User: The target is a LexA family protein from Pseudomonadaceae.

Target sequence: MLTQLPHLSLSQIPLPLQLCKLKAGFPSPALDYVEDRLTLNDVVKLDPRYCYLCQIDGDSMIDFGIHPGDVAVISRKEPARPGKIVVISIDGQNTLKLLSEDDHGPVLLAGNSAYKPIRPGDGEEWVFHGVLIACTRLF

Starting nanobody binder, numbered sequentially along its chain: QLQLVESGGGLVQAGGSMRLSCAASGSISNYYMGWHRQAPGKQRELVAAIKSDSTKYDDSVKGRFTISRDNTKNTVYLQMNSLKVEDTAVYYCARGVFRDWDLGAYWGQGTQVTVSS

Predicted structure:
Amino acid sequence: MLTQLPHLSLSQIPLPLQLCKLKAGFPSPALDYVEDRLTLNDVVKLDPRYCYLCQIDGDSMIDFGIHPGDVAVISRKEPARPGKIVVISIDGQNTLKLLSEDDHGPVLLAGNSAYKPIRPGDGEEWVFHGVLIACTRLF
Amino acid sequence: QLQLVESGGGLVQAGGSMRLSCAASGSISNYYMGWHRQAPGKQRELVAAIKSDSTKYDDSVKGRFTISRDNTKNTVYLQMNSLKVEDTAVYYCARGVFRDWDLGAYWGQGTQVTVSS
Repeated sequence: MLTQLPHLSLSQIPLPLQLCKLKAGFPSPALDYVEDRLTLNDVVKLDPRYCYLCQIDGDSMIDFGIHPGDVAVISRKEPARPGKIVVISIDGQNTLKLLSEDDHGPVLLAGNSAYKPIRPGDGEEWVFHGVLIACTRLF
Repeated sequence: QLQLVESGGGLVQAGGSMRLSCAASGSISNYYMGWHRQAPGKQRELVAAIKSDSTKYDDSVKGRFTISRDNTKNTVYLQMNSLKVEDTAVYYCARGVFRDWDLGAYWGQGTQVTVSS
């Protein structure tokens, strides 16, 4: 289950990107490099013309590391192809599913074994609302 | 990655017939399959679509064109009869999960159909 968040004006303040990976808990000082300066929007590839935010309100995608309380970035521009996690409406309820396929056509899968696969032809139309491109989590 | 390969295009006189084929490298079952066309200087437009037994045609081709499919060969066909000069275009095959072809449908490279008077 998803809750769409209100449209917000995002900050354009660029932040330094550390080029040294954090392995042994020793970060490279950001002050020692000025190779890349990115906004948070650049990191998550957010384009306000095509993207919106949703808060995750369920456990159907936990196998993909998507947890309740996460804020997902959803792109309406990203193509809806097999291998993508999509926001879909089925019977008026928005949900996240992995778009997949097999020899019988497209299939929607949860990232949680408690949920059954969904196939077309069961009487409802799938309404596409975008592709998940990023998740953010506050600790 | 799915590939769609169109064939059967060429030159034909007005009033003639032609059959286009679209061979898919994967399943076409339970997908929207469609033929689109693009004439020079014009936007690509839907000509015909099929899903399961349901078909849809542009008004300009109703009664003249027939879309069909063979799921065992993963192939979609467009039978074009009573061809007119206005039918001259590049014809593209598409496969989509959703009715809106802009939502990540796969497209072929196209085949030229030229109708001479």

All structures and outcomes here are computed predictions, not measurements.

The first trial changes binder Val97 to Lys. What happens?

Reply: Val97, in CDR3, rests against target Pro106 and Trp126. The variant is far inferior to the starting design by the score. No reliable binding pose emerges, probably because a charged side chain suits this nonpolar patch poorly.

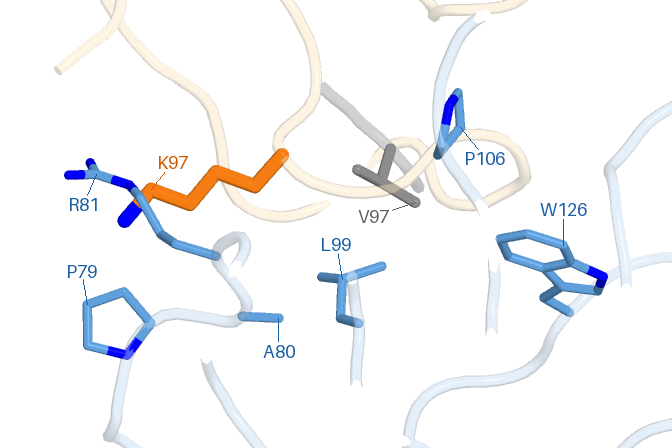
Val97 to Lys, overlaid on the earlier pose, with the old side chain gray, the new one orange and target residues, including Pro106 and Trp126, blue. The close-ups each come from a single predicted structure, whose polar contacts are dashed; the discussion ignores those that don't recur across predictions.

User: What about Val97 to Asn with Gly104 to Thr?

Reply: Val97 touches that same patch, while Gly104 hydrogen-bonds through its backbone to target Arg81. This pair scores as far inferior to the start, which is retained. The binder cannot be placed with confidence. Asparagine may be too polar, or threonine may crowd the loop.

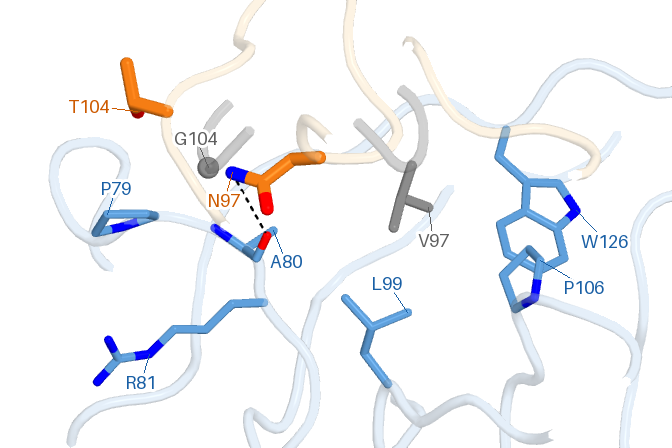
Val97 to Asn and Gly104 to Thr, near target Arg81, Pro106 and Trp126.

User: And Asn30 to Gly with Val97 to Phe?

Reply: Asn30, in CDR1, hydrogen-bonds to the backbone of target His104 and touches Pro120; Val97 meets target Pro106 and Trp126. The result is superior by the score and becomes the best design so far. Gly30 only grazes the target, but Phe97 lies against target Pro82, Leu99, Glu101 and Pro106. Binder Tyr32 and Lys51 gain hydrogen bonds to the target backbone, and binder Phe98 reaches target Leu99. The ring plausibly fills the patch better, though neither mutation is tested alone.

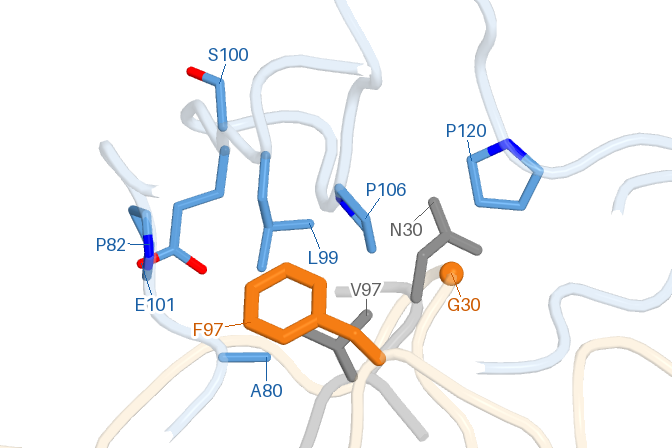
Val97 to Phe and Asn30 to Gly, with target Pro82, Leu99, Pro106 and Pro120.

User: How does Phe98 to Leu fare?

Reply: Phe98, in CDR3, nestles among target Ala80, Ile88, Leu99, Trp126 and Phe128. By the score, leucine is far inferior, so Phe98 stays. There is no dependable pose to inspect, but the result suggests that this pocket needs a ring's size and shape as well as nonpolar character.

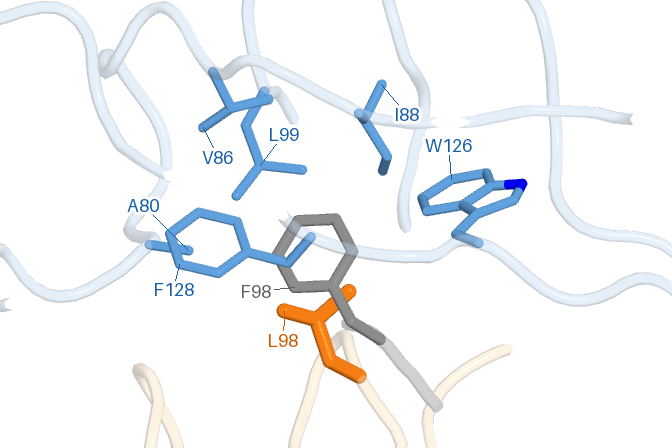
Phe98 to Leu among target Ala80, Ile88, Leu99, Trp126 and Phe128.

User: What does Asp100 to Trp do?

Reply: Asp100, also in CDR3, only brushes target Val127 and Phe128. The mutation scores as inferior and is dropped. Tryptophan finds no lasting contact, and binder Tyr32, Lys51 and Arg99 lose hydrogen bonds to the target backbone at Glu124 and Trp126. Its bulk may shift the loop without offering anything in return.

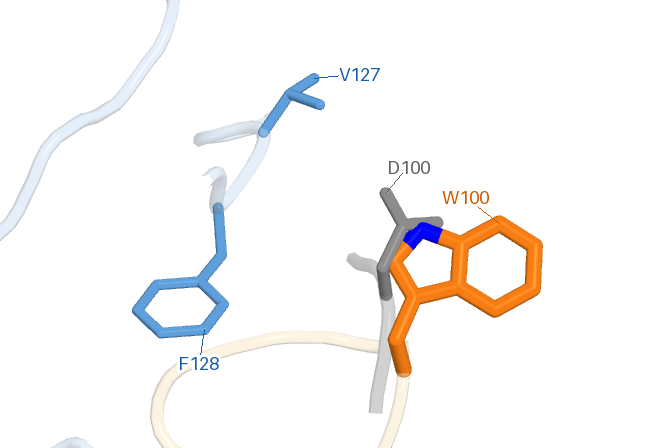
Asp100 to Trp beside target Val127 and Phe128.

User: What comes of Phe97 to Arg with Gly104 to Glu?

Reply: Phe97 covers target Pro82, Leu99, Glu101 and Pro106, and the Gly104 backbone bonds to target Arg81. Against the best design so far, the score is far inferior, and neither mutation is kept. No trustworthy pose is found. As with lysine, charge at binder position 97 may be unwelcome, though losing the flexible glycine could also matter.

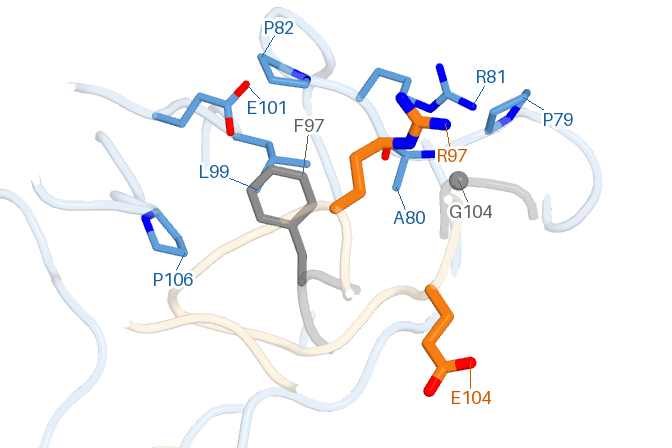
Phe97 to Arg and Gly104 to Glu, overlaid on the earlier pose, with target Arg81, Pro82, Leu99 and Pro106.

User: How about Tyr31 to Phe?

Reply: Tyr31, in CDR1, hydrogen-bonds to target Glu101 and lies over Gly105 and Pro106. Removing its hydroxyl gives a superior score, making this the best design so far. Phe31 touches all three residues without that bond. Binder Phe97 trades target Glu101 for Ser100, and binder Ala105 gains a backbone bond to target Arg81, while the bonds to target Trp126 disappear. Perhaps the hydroxyl's bond does not repay the cost of shedding water.

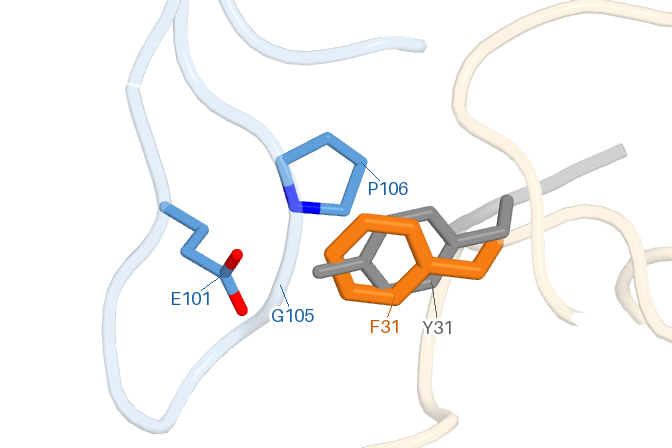
Tyr31 to Phe with target Glu101, Gly105 and Pro106.

User: What if Phe31 to Tyr comes with Phe98 to Gly?

Reply: Phe31 contacts target Glu101, Gly105 and Pro106, while Phe98 fills the pocket lined by target Ile88, Trp126 and Phe128. The combination is far inferior by the score and is set aside. Tyr31 regains its hydrogen bond, and binder Lys51 and Ser52 bond to target Gly121 and Asp122, but Gly98 has no stable contact. Tyrosine alone carries a smaller penalty, so losing the ring at 98 probably adds the rest.

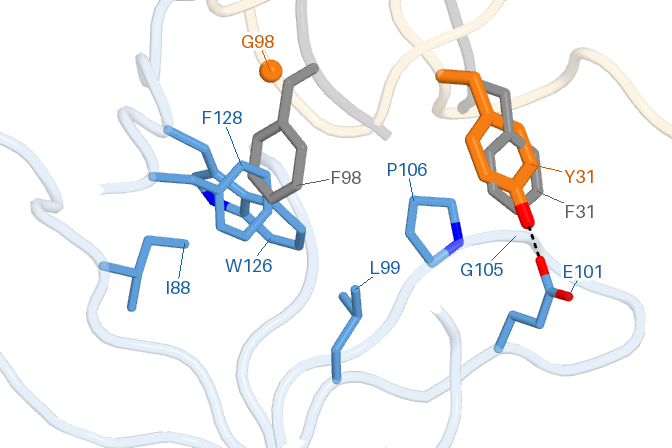
Phe31 to Tyr and Phe98 to Gly, with target Ile88, Glu101, Pro106, Trp126 and Phe128.

User: And Ser27 to Val with Arg95 to His?

Reply: Ser27, in CDR1, skims target Asp102, Asp103 and Gly105, and Arg95, in CDR3, forms a salt bridge with target Glu101. The score marks this variant as far inferior, so both old residues stay. Val27 leans on target His104, while His95 hardly reaches target Glu101. Histidine is shorter and mostly neutral, making the lost bridge a likely cause, though the trial does not isolate it.

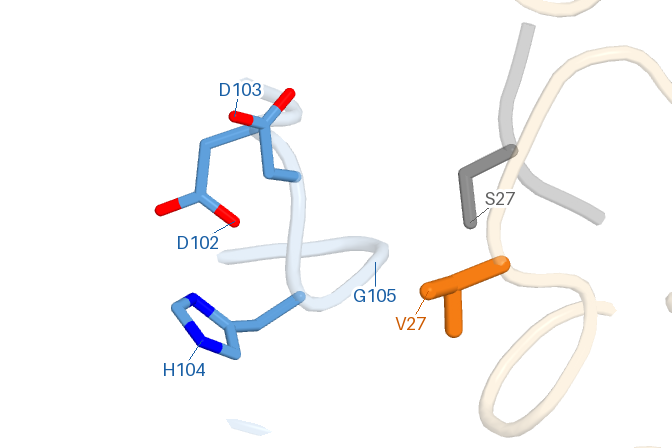
Ser27 to Val beside target Asp102, Asp103, His104 and Gly105.

User: What happens with Ser29 to Tyr?

Reply: Ser29, in CDR1, makes glancing contact with target His104, Gly105 and Pro106. The score is essentially unchanged, and serine is kept. Tyrosine touches the same residues just as lightly, which suggests a position at the rim of the interface.

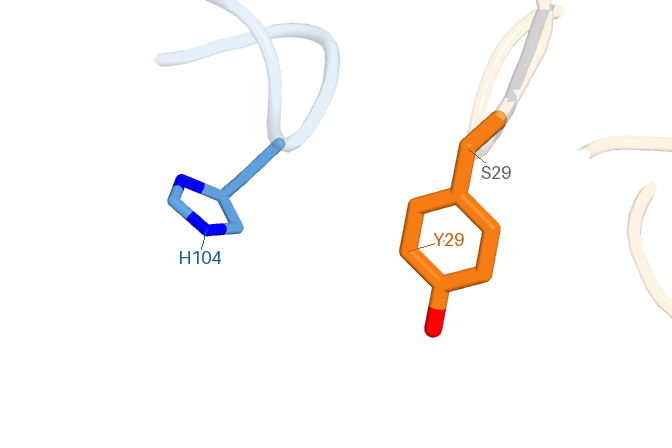
Ser29 to Tyr near target His104.

User: How do Lys51 to Arg and Leu103 to Ile do together?

Reply: Lys51, in CDR2, now only grazes target Pro120, and Leu103, in CDR3, sits against target Phe128. This pair proves superior by the score and gives the best design so far. Arg51 hydrogen-bonds to the backbone of target Gly121 and Glu124, while Ile103 keeps the contact with target Phe128. Arginine's several donors may suit that loop's carbonyls, although isoleucine could contribute too.

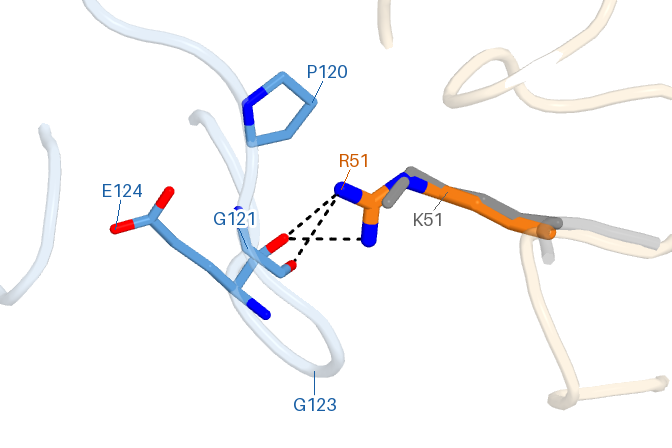
Lys51 to Arg with target Pro120, Gly121, Gly123 and Glu124.

User: What about Arg51 to Lys with Phe98 to Gly?

Reply: Arg51 holds the backbone of target Gly121 and Glu124, and Phe98 occupies the nonpolar pocket. A far inferior score leaves the best design so far in place. Lys51 forms a salt bridge with target Asp122, but Gly98 makes no persistent contact. Binder Arg99 loses its bridge to target Glu125, and binder Gly104 its bond to target Arg81. The ring at 98 may help seat the whole CDR3 loop.

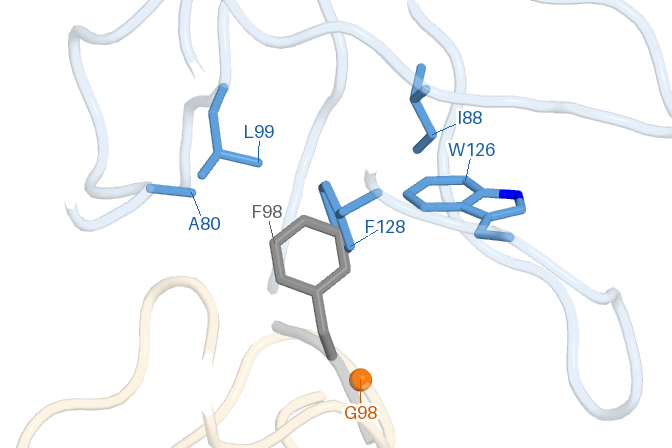
Phe98 to Gly among target Ala80, Ile88, Leu99, Trp126 and Phe128.

User: And Phe31 to Tyr with Ile103 to Leu?

Reply: Phe31 rests on target Glu101, Gly105 and Pro106, and Ile103 on target Phe128. The variant is inferior by the score and is not carried forward. Tyr31 bonds to target Glu101 again, and Leu103 moves to target Lys77 and Pro79. Hydrogen bonds to target Trp126 return, while binder Ala105 loses its bond to target Arg81. The earlier preference for Phe31 could explain the result, leaving leucine's share uncertain.

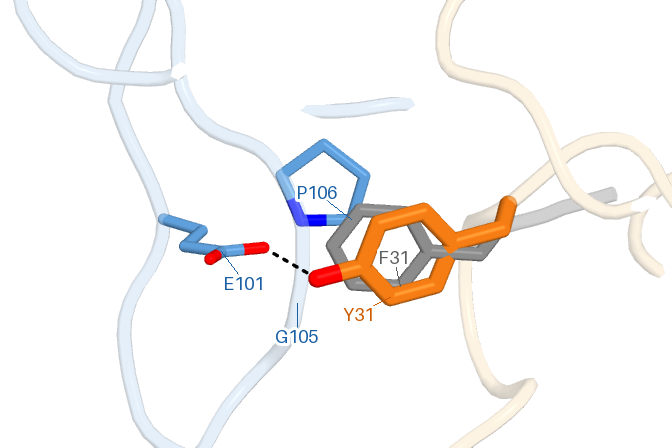
Phe31 to Tyr with target Glu101, Gly105 and Pro106.

User: What follows from Arg51 to Asn with Ile103 to Arg?

Reply: Arg51 bonds to target Gly121 and Glu124, while Ile103 touches target Phe128. By the score, this is inferior to the best design so far, which stands. Asn51 has no steady partner. Arg103 still meets target Phe128 and adds hydrogen bonds to the backbone of target Arg76 and Ala80, but binder Ala105 releases target Arg81. The new bonds may not offset asparagine's shorter reach.

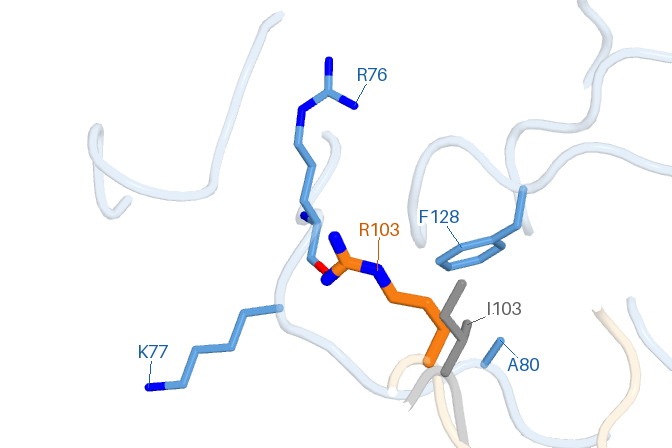
Ile103 to Arg with target Arg76, Lys77, Ala80 and Phe128.

User: How does Phe31 to Trp turn out?

Reply: Phe31 lies against target Glu101, Gly105 and Pro106. Tryptophan scores as far inferior, so phenylalanine remains. The larger ring touches the same residues, so the contacts do not explain the drop.

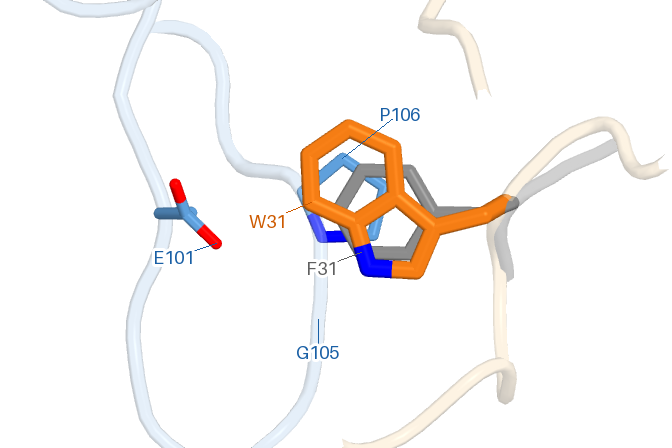
Phe31 to Trp beside target Glu101, Gly105 and Pro106.

User: What about Phe31 to Asp with Phe97 to Pro?

Reply: Both rings touch target Glu101 and Pro106, with Phe97 extending to target Pro82, Leu99 and Ser100. The pair is far inferior by the score and is discarded. Its pose is too uncertain to read. Aspartate may repel target Glu101, and proline may distort CDR3 while covering less surface.

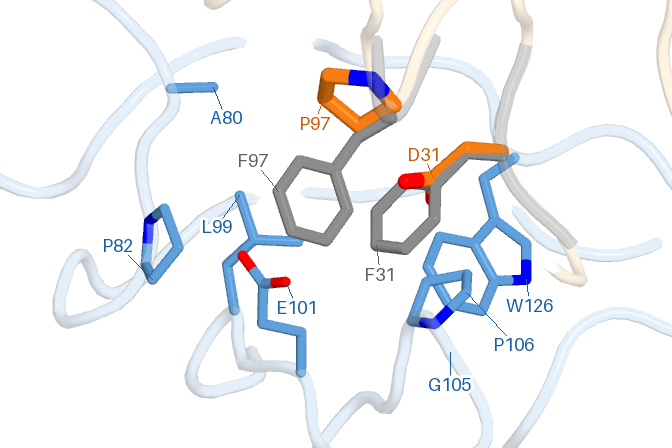
Phe97 to Pro and Phe31 to Asp, overlaid on the earlier pose, with target Pro82, Leu99, Glu101 and Pro106.

User: Which design is best overall?

Reply: It carries Asn30 to Gly, Tyr31 to Phe, Lys51 to Arg, Val97 to Phe and Leu103 to Ile. It is far superior to the start by the score, and its interface is predicted with confidence.

Its sequence: QLQLVESGGGLVQAGGSMRLSCAASGSISGFYMGWHRQAPGKQRELVAAIRSDSTKYDDSVKGRFTISRDNTKNTVYLQMNSLKVEDTAVYYCARGFFRDWDIGAYWGQGTQVTVSS

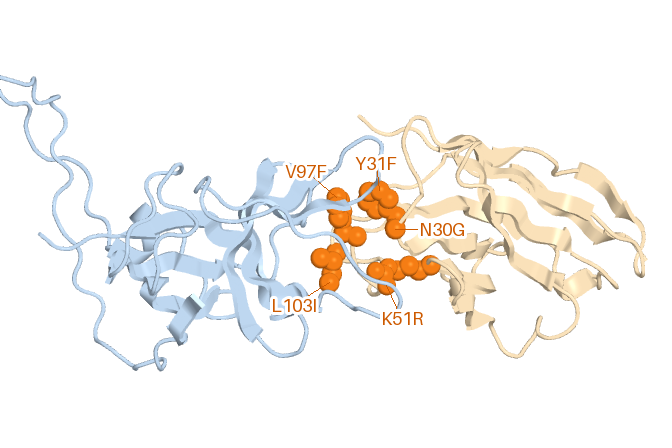
The whole final complex, with the target pale blue, the binder pale orange and side chains that differ from the start as orange spheres.

User: What does this target want from a binder?

Reply: The predictions favor a core of three binder phenylalanines. Phe98 fills the pocket around target Ile88, Trp126 and Phe128, Phe97 covers target Pro82, Leu99 and Pro106, and Phe31 lies over target Gly105 and Pro106.

Around that core, they favor long, positively charged side chains: binder Arg95 and Arg99 pair with target Glu101 and Glu125, and binder Arg51 reaches the backbone of target Gly121 and Glu124. Nonpolar binder Ile103 meets target Phe128, while the backbone of binder Gly104 and Ala105 and the ring of binder Tyr106 hold target Arg81. None of these surrounding positions is mutated alone, so their individual worth is less certain.

For predicted binding, avoid shrinking binder residue 98, placing charged or polar side chains at 97, adding a hydroxyl or a larger ring at 31, or putting tryptophan at 100. An extra hydrogen bond does not by itself bring a superior score.